Designing a minibinder against a YaaL family protein

The target was a YaaL family protein from a Clostridiaceae bacterium. Its site was a mostly helical surface where aromatic and aliphatic side chains lay among charged ones.

Target sequence: MGAELVKYGPGNSIKPKSVKRPVFRRSRASAALTCEERHIIDAALRAKEEWLEAGINFEQVTDELLVDYYTYRMKACESKYTYFLRLAKTKGLSHYLQV

Starting binder, 94 residues: MEEEEYWGKLFKKIVKEIRQILKEFGENNSKEPKKKLKFLSEVFYKDLKRLKKEIEKAKGSGDDEEFERLEKVFSDLYELLMILNLIMVNFDLD

This is the structural model for those sequences.
Amino acid sequence: MGAELVKYGPGNSIKPKSVKRPVFRRSRASAALTCEERHIIDAALRAKEEWLEAGINFEQVTDELLVDYYTYRMKACESKYTYFLRLAKTKGLSHYLQV
Amino acid sequence: MEEEEYWGKLFKKIVKEIRQILKEFGENNSKEPKKKLKFLSEVFYKDLKRLKKEIEKAKGSGDDEEFERLEKVFSDLYELLMILNLIMVNFDLD
Repeated sequence: MGAELVKYGPGNSIKPKSVKRPVFRRSRASAALTCEERHIIDAALRAKEEWLEAGINFEQVTDELLVDYYTYRMKACESKYTYFLRLAKTKGLSHYLQV
Repeated sequence: MEEEEYWGKLFKKIVKEIRQILKEFGENNSKEPKKKLKFLSEVFYKDLKRLKKEIEKAKGSGDDEEFERLEKVFSDLYELLMILNLIMVNFDLD
């Protein structure tokens, strides 16, 4: 079981590195994403994961300077996630990032 | 000792504020609801810091049941913060 569809949380296994798009693809929705599109999706997913990790670290640390550090880190990761999430939405990619 | 009830009430209050802000978006498409969402997000981080202090207090006193309950509250609030972020993104583009 476990549907190993873990692409909502740690979807880091995708690494397209081509600069070319397969614009020759026929199927639009099921076709391979362009390198730019996949980069945007990966960046958003990575930023969300970093935001979650910052929250875990924030919860675990006890030193007040580290608490302050992870507070700022959570805010920074949220801003990064917000940026890539908006970019994905503008390009019609939101359905890859639902959760 | 009403930390449990306090945090549960805070969670419900935040949900109500979000619903009210979304209603205001539906009634008039002004900038005030966006400002309210941003302010709520900033206050959210202050609430997380306060909750963390309560979690540390429960851990230091050896109250394992309260510690586990507060950690769950933390997780729930963090999920709510992520939902708030999605809402702000959806309305920032409009």

All structures here were predicted, and every judgment of binding was computed from them rather than measured. The binder faced the target mainly with helices 2 and 3, and each variant was made from, and compared with, the best so far, the working design.

The first variant was S75V/L86E, in binder helix 3. S75 had no steady partner, while L86 touched target L85 and V99. The pair ranked better and was kept. V75 reached target I14, and E86 formed a salt bridge with target K48 and a hydrogen bond with Y81. Either replacement could have supplied the gain.

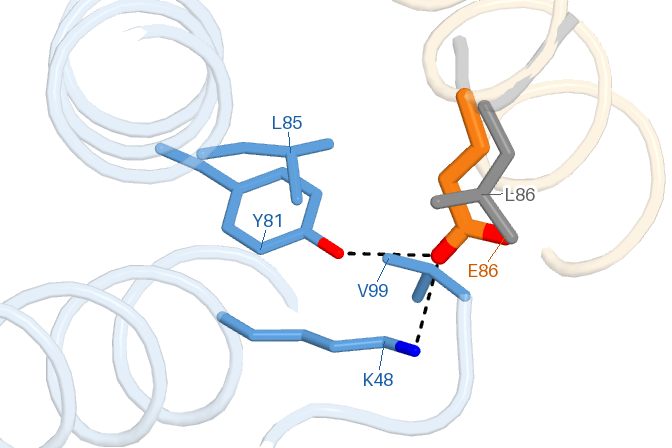
L86E beside target K48, Y81, L85 and V99, with the old side chain gray, the new one orange and target residues blue. Throughout, dashed lines are the polar contacts of just the one model drawn; the discussion ignores those that don't recur across predictions.

L48G removed a helix 2 side chain that only grazed target F58. It ranked far worse, and no reliable pose emerged. So slight a contact hardly explained this; glycine may have destabilized the helix or the binder's core.

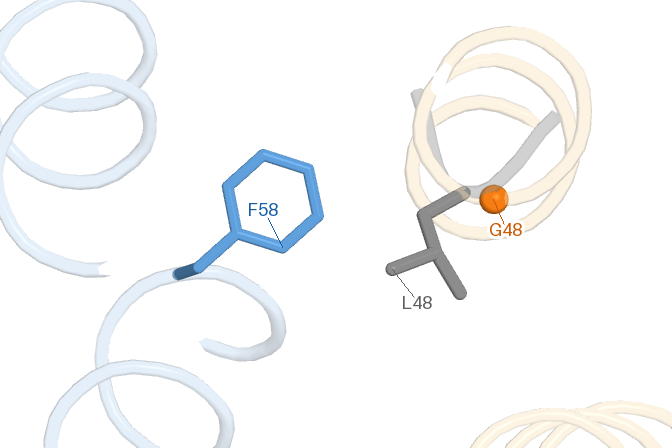
L48G, laid onto the earlier pose, near target F58.

K52I replaced a helix 2 lysine that hydrogen-bonded to the backbone of target F58, E59 and V61. The modelled interaction became much weaker. Isoleucine lay against target V61, V67 and M74, but that packing apparently could not replace an amine donating to backbone carbonyls.

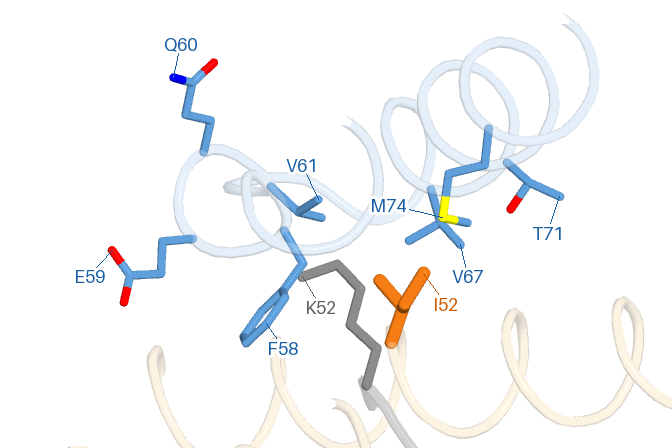
K52I among target F58, E59, V61, V67 and M74.

F74Y added a hydroxyl to a helix 3 ring resting on target F58 and E59. This was computed to be highly unfavorable, leaving the binder's placement uncertain. Perhaps the hydroxyl found neither room nor a partner.

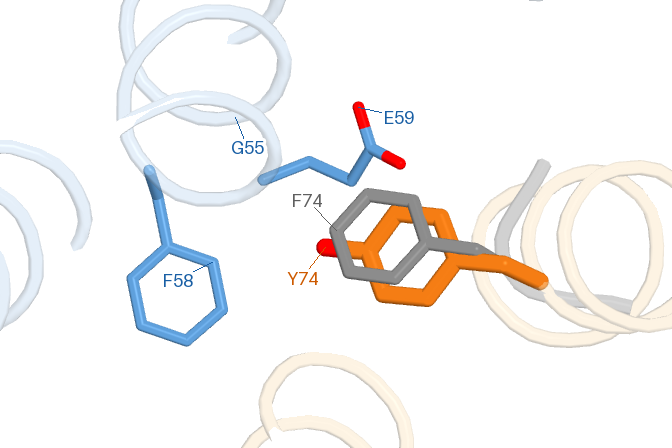
F74Y, laid onto the earlier pose, with target G55, F58 and E59.

Near the end of helix 3, V89W enlarged a valine nestled among target T82, L85, R86 and K89. The variant ranked far worse and could not be placed with confidence. The indole was probably too bulky.

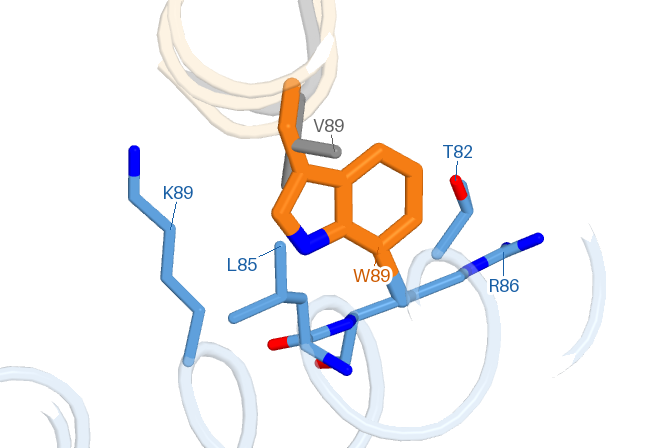
V89W with target T82, L85, R86 and K89.

Y45F took the hydroxyl from a helix 2 tyrosine that hydrogen-bonded to target W51 and E78 and leaned on M74 and K75. The modelled interaction weakened greatly, with no dependable pose. Since the ring remained, the hydroxyl's bonds seemed to matter.

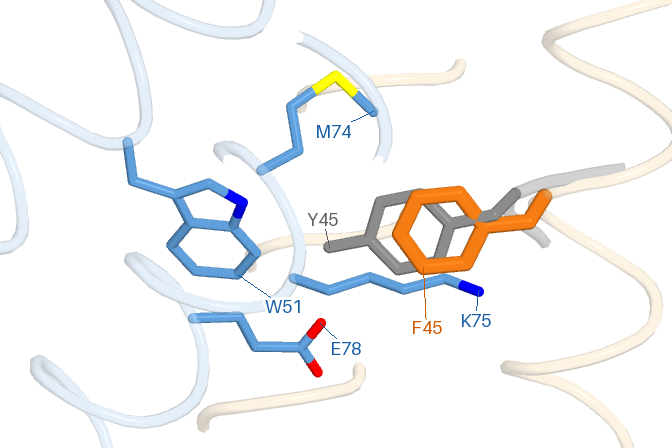
Y45F with target W51, M74, K75 and E78.

Y78L replaced a helix 3 tyrosine that hydrogen-bonded to target W51 and also touched L52, G55 and M74. It ranked far better and joined the working design. Leucine retained only target L52 and G55, but the binder shifted, bringing its F74, M82 and N85 against target G55, K48 and E78, respectively. The smaller side chain probably let the helix settle more snugly, outweighing the lost bonds.

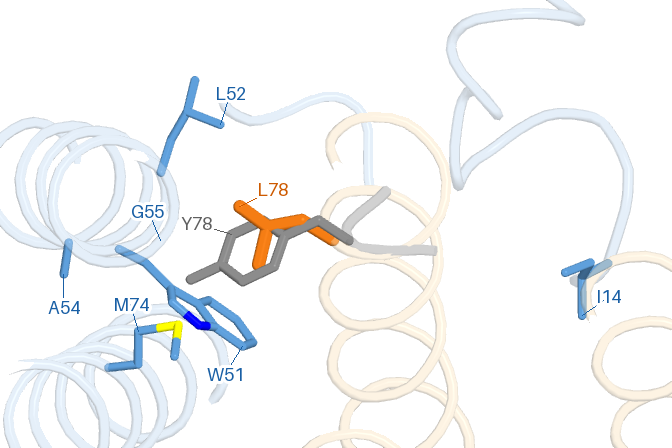
Y78L with target W51, L52, G55 and M74.

One turn along, M82I changed a methionine lying against target K48, W51 and L52. The modelled interaction grew stronger, and the replacement was carried forward. Isoleucine held those contacts and added target Y81, suggesting that a branched, less flexible side chain fitted this patch better.

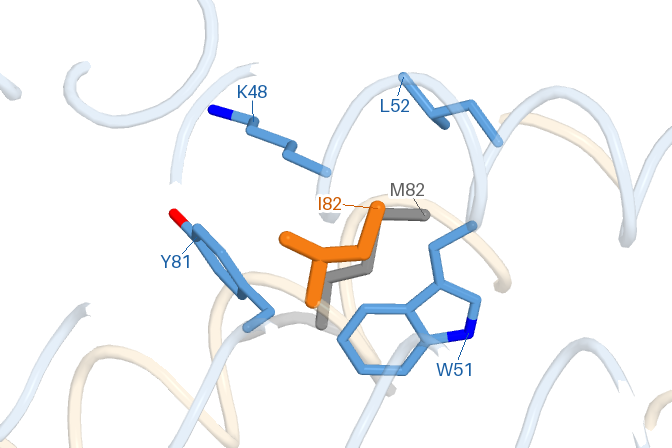
M82I with target K48, W51, L52 and Y81.

Y45D altered the binder tyrosine that still touched target M74 and K75 and bonded to E78. It was computed to be strongly unfavorable, and no trustworthy pose was found. Aspartate presumably gave up the ring's packing while putting a negative charge near target E78.

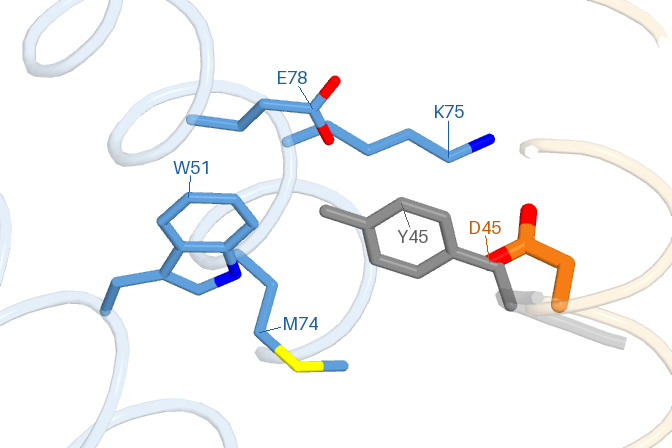
Y45D, laid onto the earlier pose, with target W51, M74, K75 and E78.

E56L replaced a helix 2 glutamate that just brushed target V61 and T62. This ranked worse. Leucine met target T62, but the pose moved, and the bond from binder S41 to target E78 and the salt bridge from binder D92 to target K89 disappeared. Those losses likely outweighed one peripheral contact.

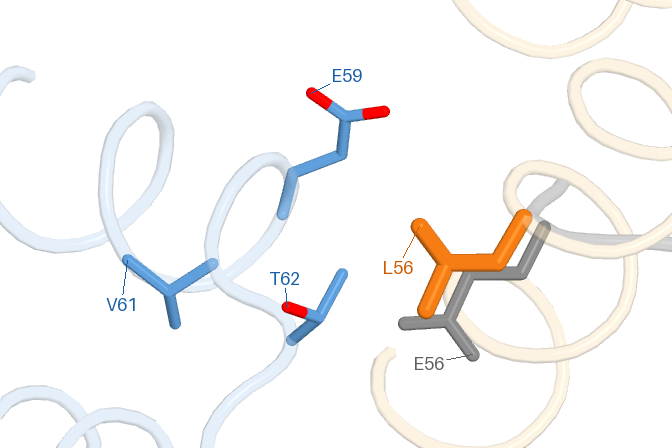
E56L near target E59, V61 and T62.

F74H/D92E changed both the binder ring covering target G55, F58 and E59 and the tail aspartate paired with target K89. The modelled interaction was much weaker. In a shifted pose, H74 kept only target E59, and E92 switched to target R86. Lost hydrophobic cover was a plausible cause, consistent with F74Y, though neither replacement was tried alone.

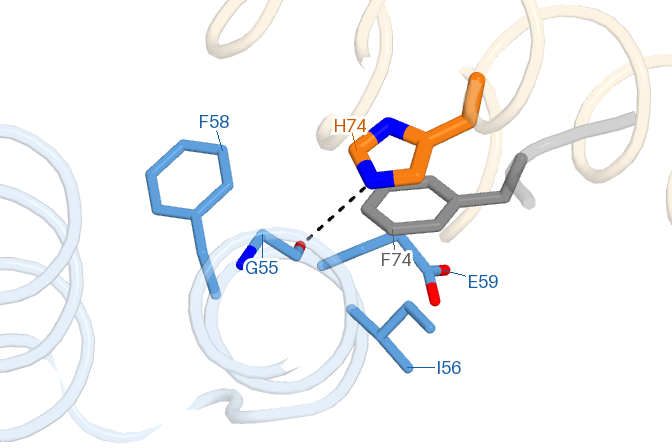
F74H with target G55, I56, F58 and E59.

K52V shortened the binder lysine still bonded to the backbone of target F58, E59 and V61. It ranked far worse. Valine touched target V67 and Y70 as the binder moved. Like isoleucine, it could not make those backbone bonds, the likely cause of both results.

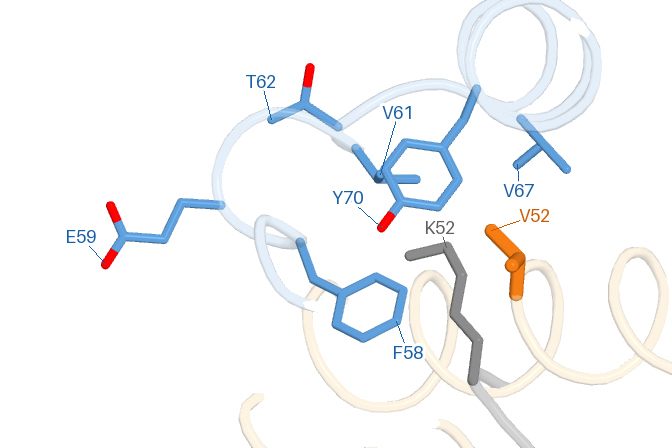
K52V with target F58, E59, V61, V67 and Y70.

In helix 1, R19N/L22W replaced residues in marginal contact with target L5 and M1, respectively. The pair was computed to be unfavorable. N19 reached target G11 and I14, while W22 found no lasting partner. The pose shifted and bonds around target K89 were rearranged or lost, which may have mattered, but neither replacement could be singled out.

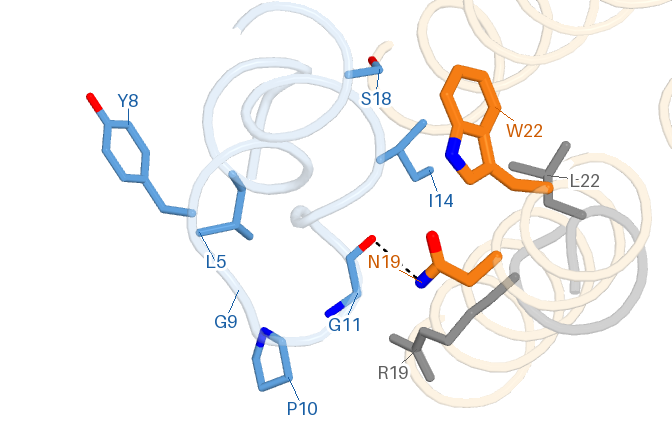
R19N/L22W near target L5, Y8, G11 and I14.

I87V/N90P altered the end of helix 3, where I87 had no steady target contact and N90 made a backbone hydrogen bond with target K89. The modelled interaction weakened sharply. V87 stayed unengaged and P90 touched target K89, but the binder moved, and its V89 and D92 lost their bonds to that lysine. Proline may have distorted the helix end, although its effect was not isolated.

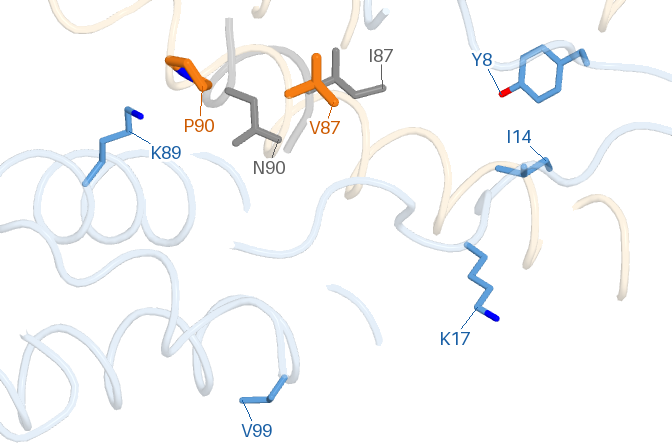
I87V/N90P with target Y8, I14, K17, K89 and V99.

N85I replaced a helix 3 asparagine that touched target W51 and E78 and hydrogen-bonded to T82. The variant ranked worse. In a shifted pose, isoleucine preserved the packing but not the bond, which suggested that this spot rewarded a polar group.

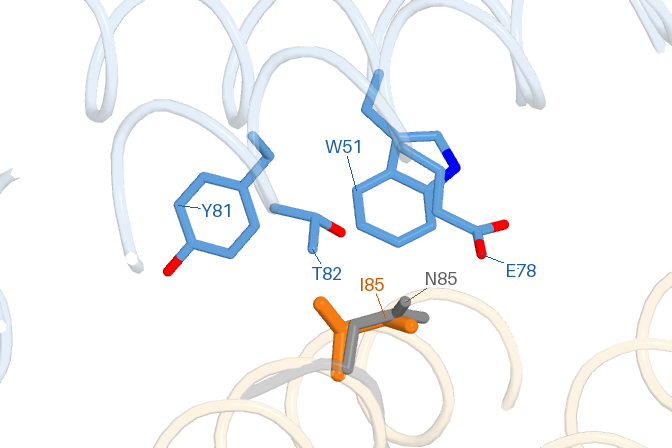
N85I with target W51, E78, Y81 and T82.

G26Q/I82R changed a helix 1 glycine without a steady partner and the binder isoleucine seated against target K48, W51, L52 and Y81. This was computed to be very unfavorable, with no reliable pose. Arginine plausibly suited neither the hydrophobic patch nor the charge of target K48, though G26Q may have contributed.

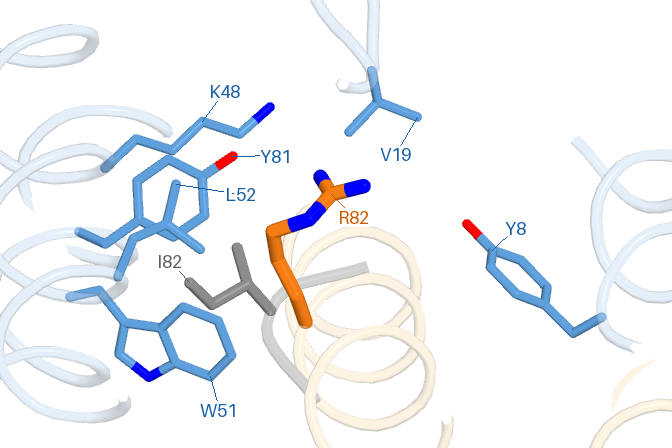
I82R with target K48, W51, L52 and Y81.

The best design overall carried S75V/Y78L/M82I/L86E and ranked far better than the start.

Final sequence: MEEEEYWGKLFKKIVKEIRQILKEFGENNSKEPKKKLKFLSEVFYKDLKRLKKEIEKAKGSGDDEEFERLEKVFVDLLELLIILNEIMVNFDLD

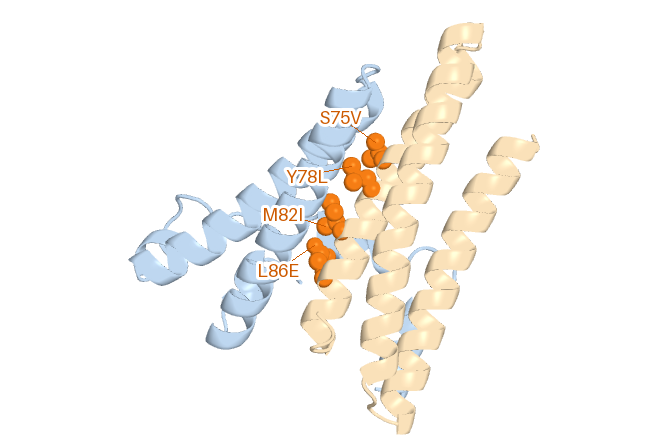
The final complex, with the target pale blue, the binder pale orange and the side chains changed from the start as orange spheres.

Against this target, the predictions favored two hydrogen-bonding anchors on binder helix 2: tyrosine at 45, reaching target E78, and lysine at 52, reaching the backbone around target F58. On helix 3 they favored phenylalanine at 74 and compact aliphatic residues at 78, 82 and 89, along the target surface running from F58 past L52 and W51 to L85. Polar residues suited spots with a partner, notably binder N85 with target T82 and, less certainly because it arrived with V75, binder E86 with target K48.

The predictions argued against hydrophobic substitutes for the polar anchors, aspartate at binder position 45, glycine at 48, leucine at 56, a more polar ring at 74 and large aromatics at 78 or 89. Arginine at 82 and proline at 90 also looked worth avoiding, though each appeared only in a pair.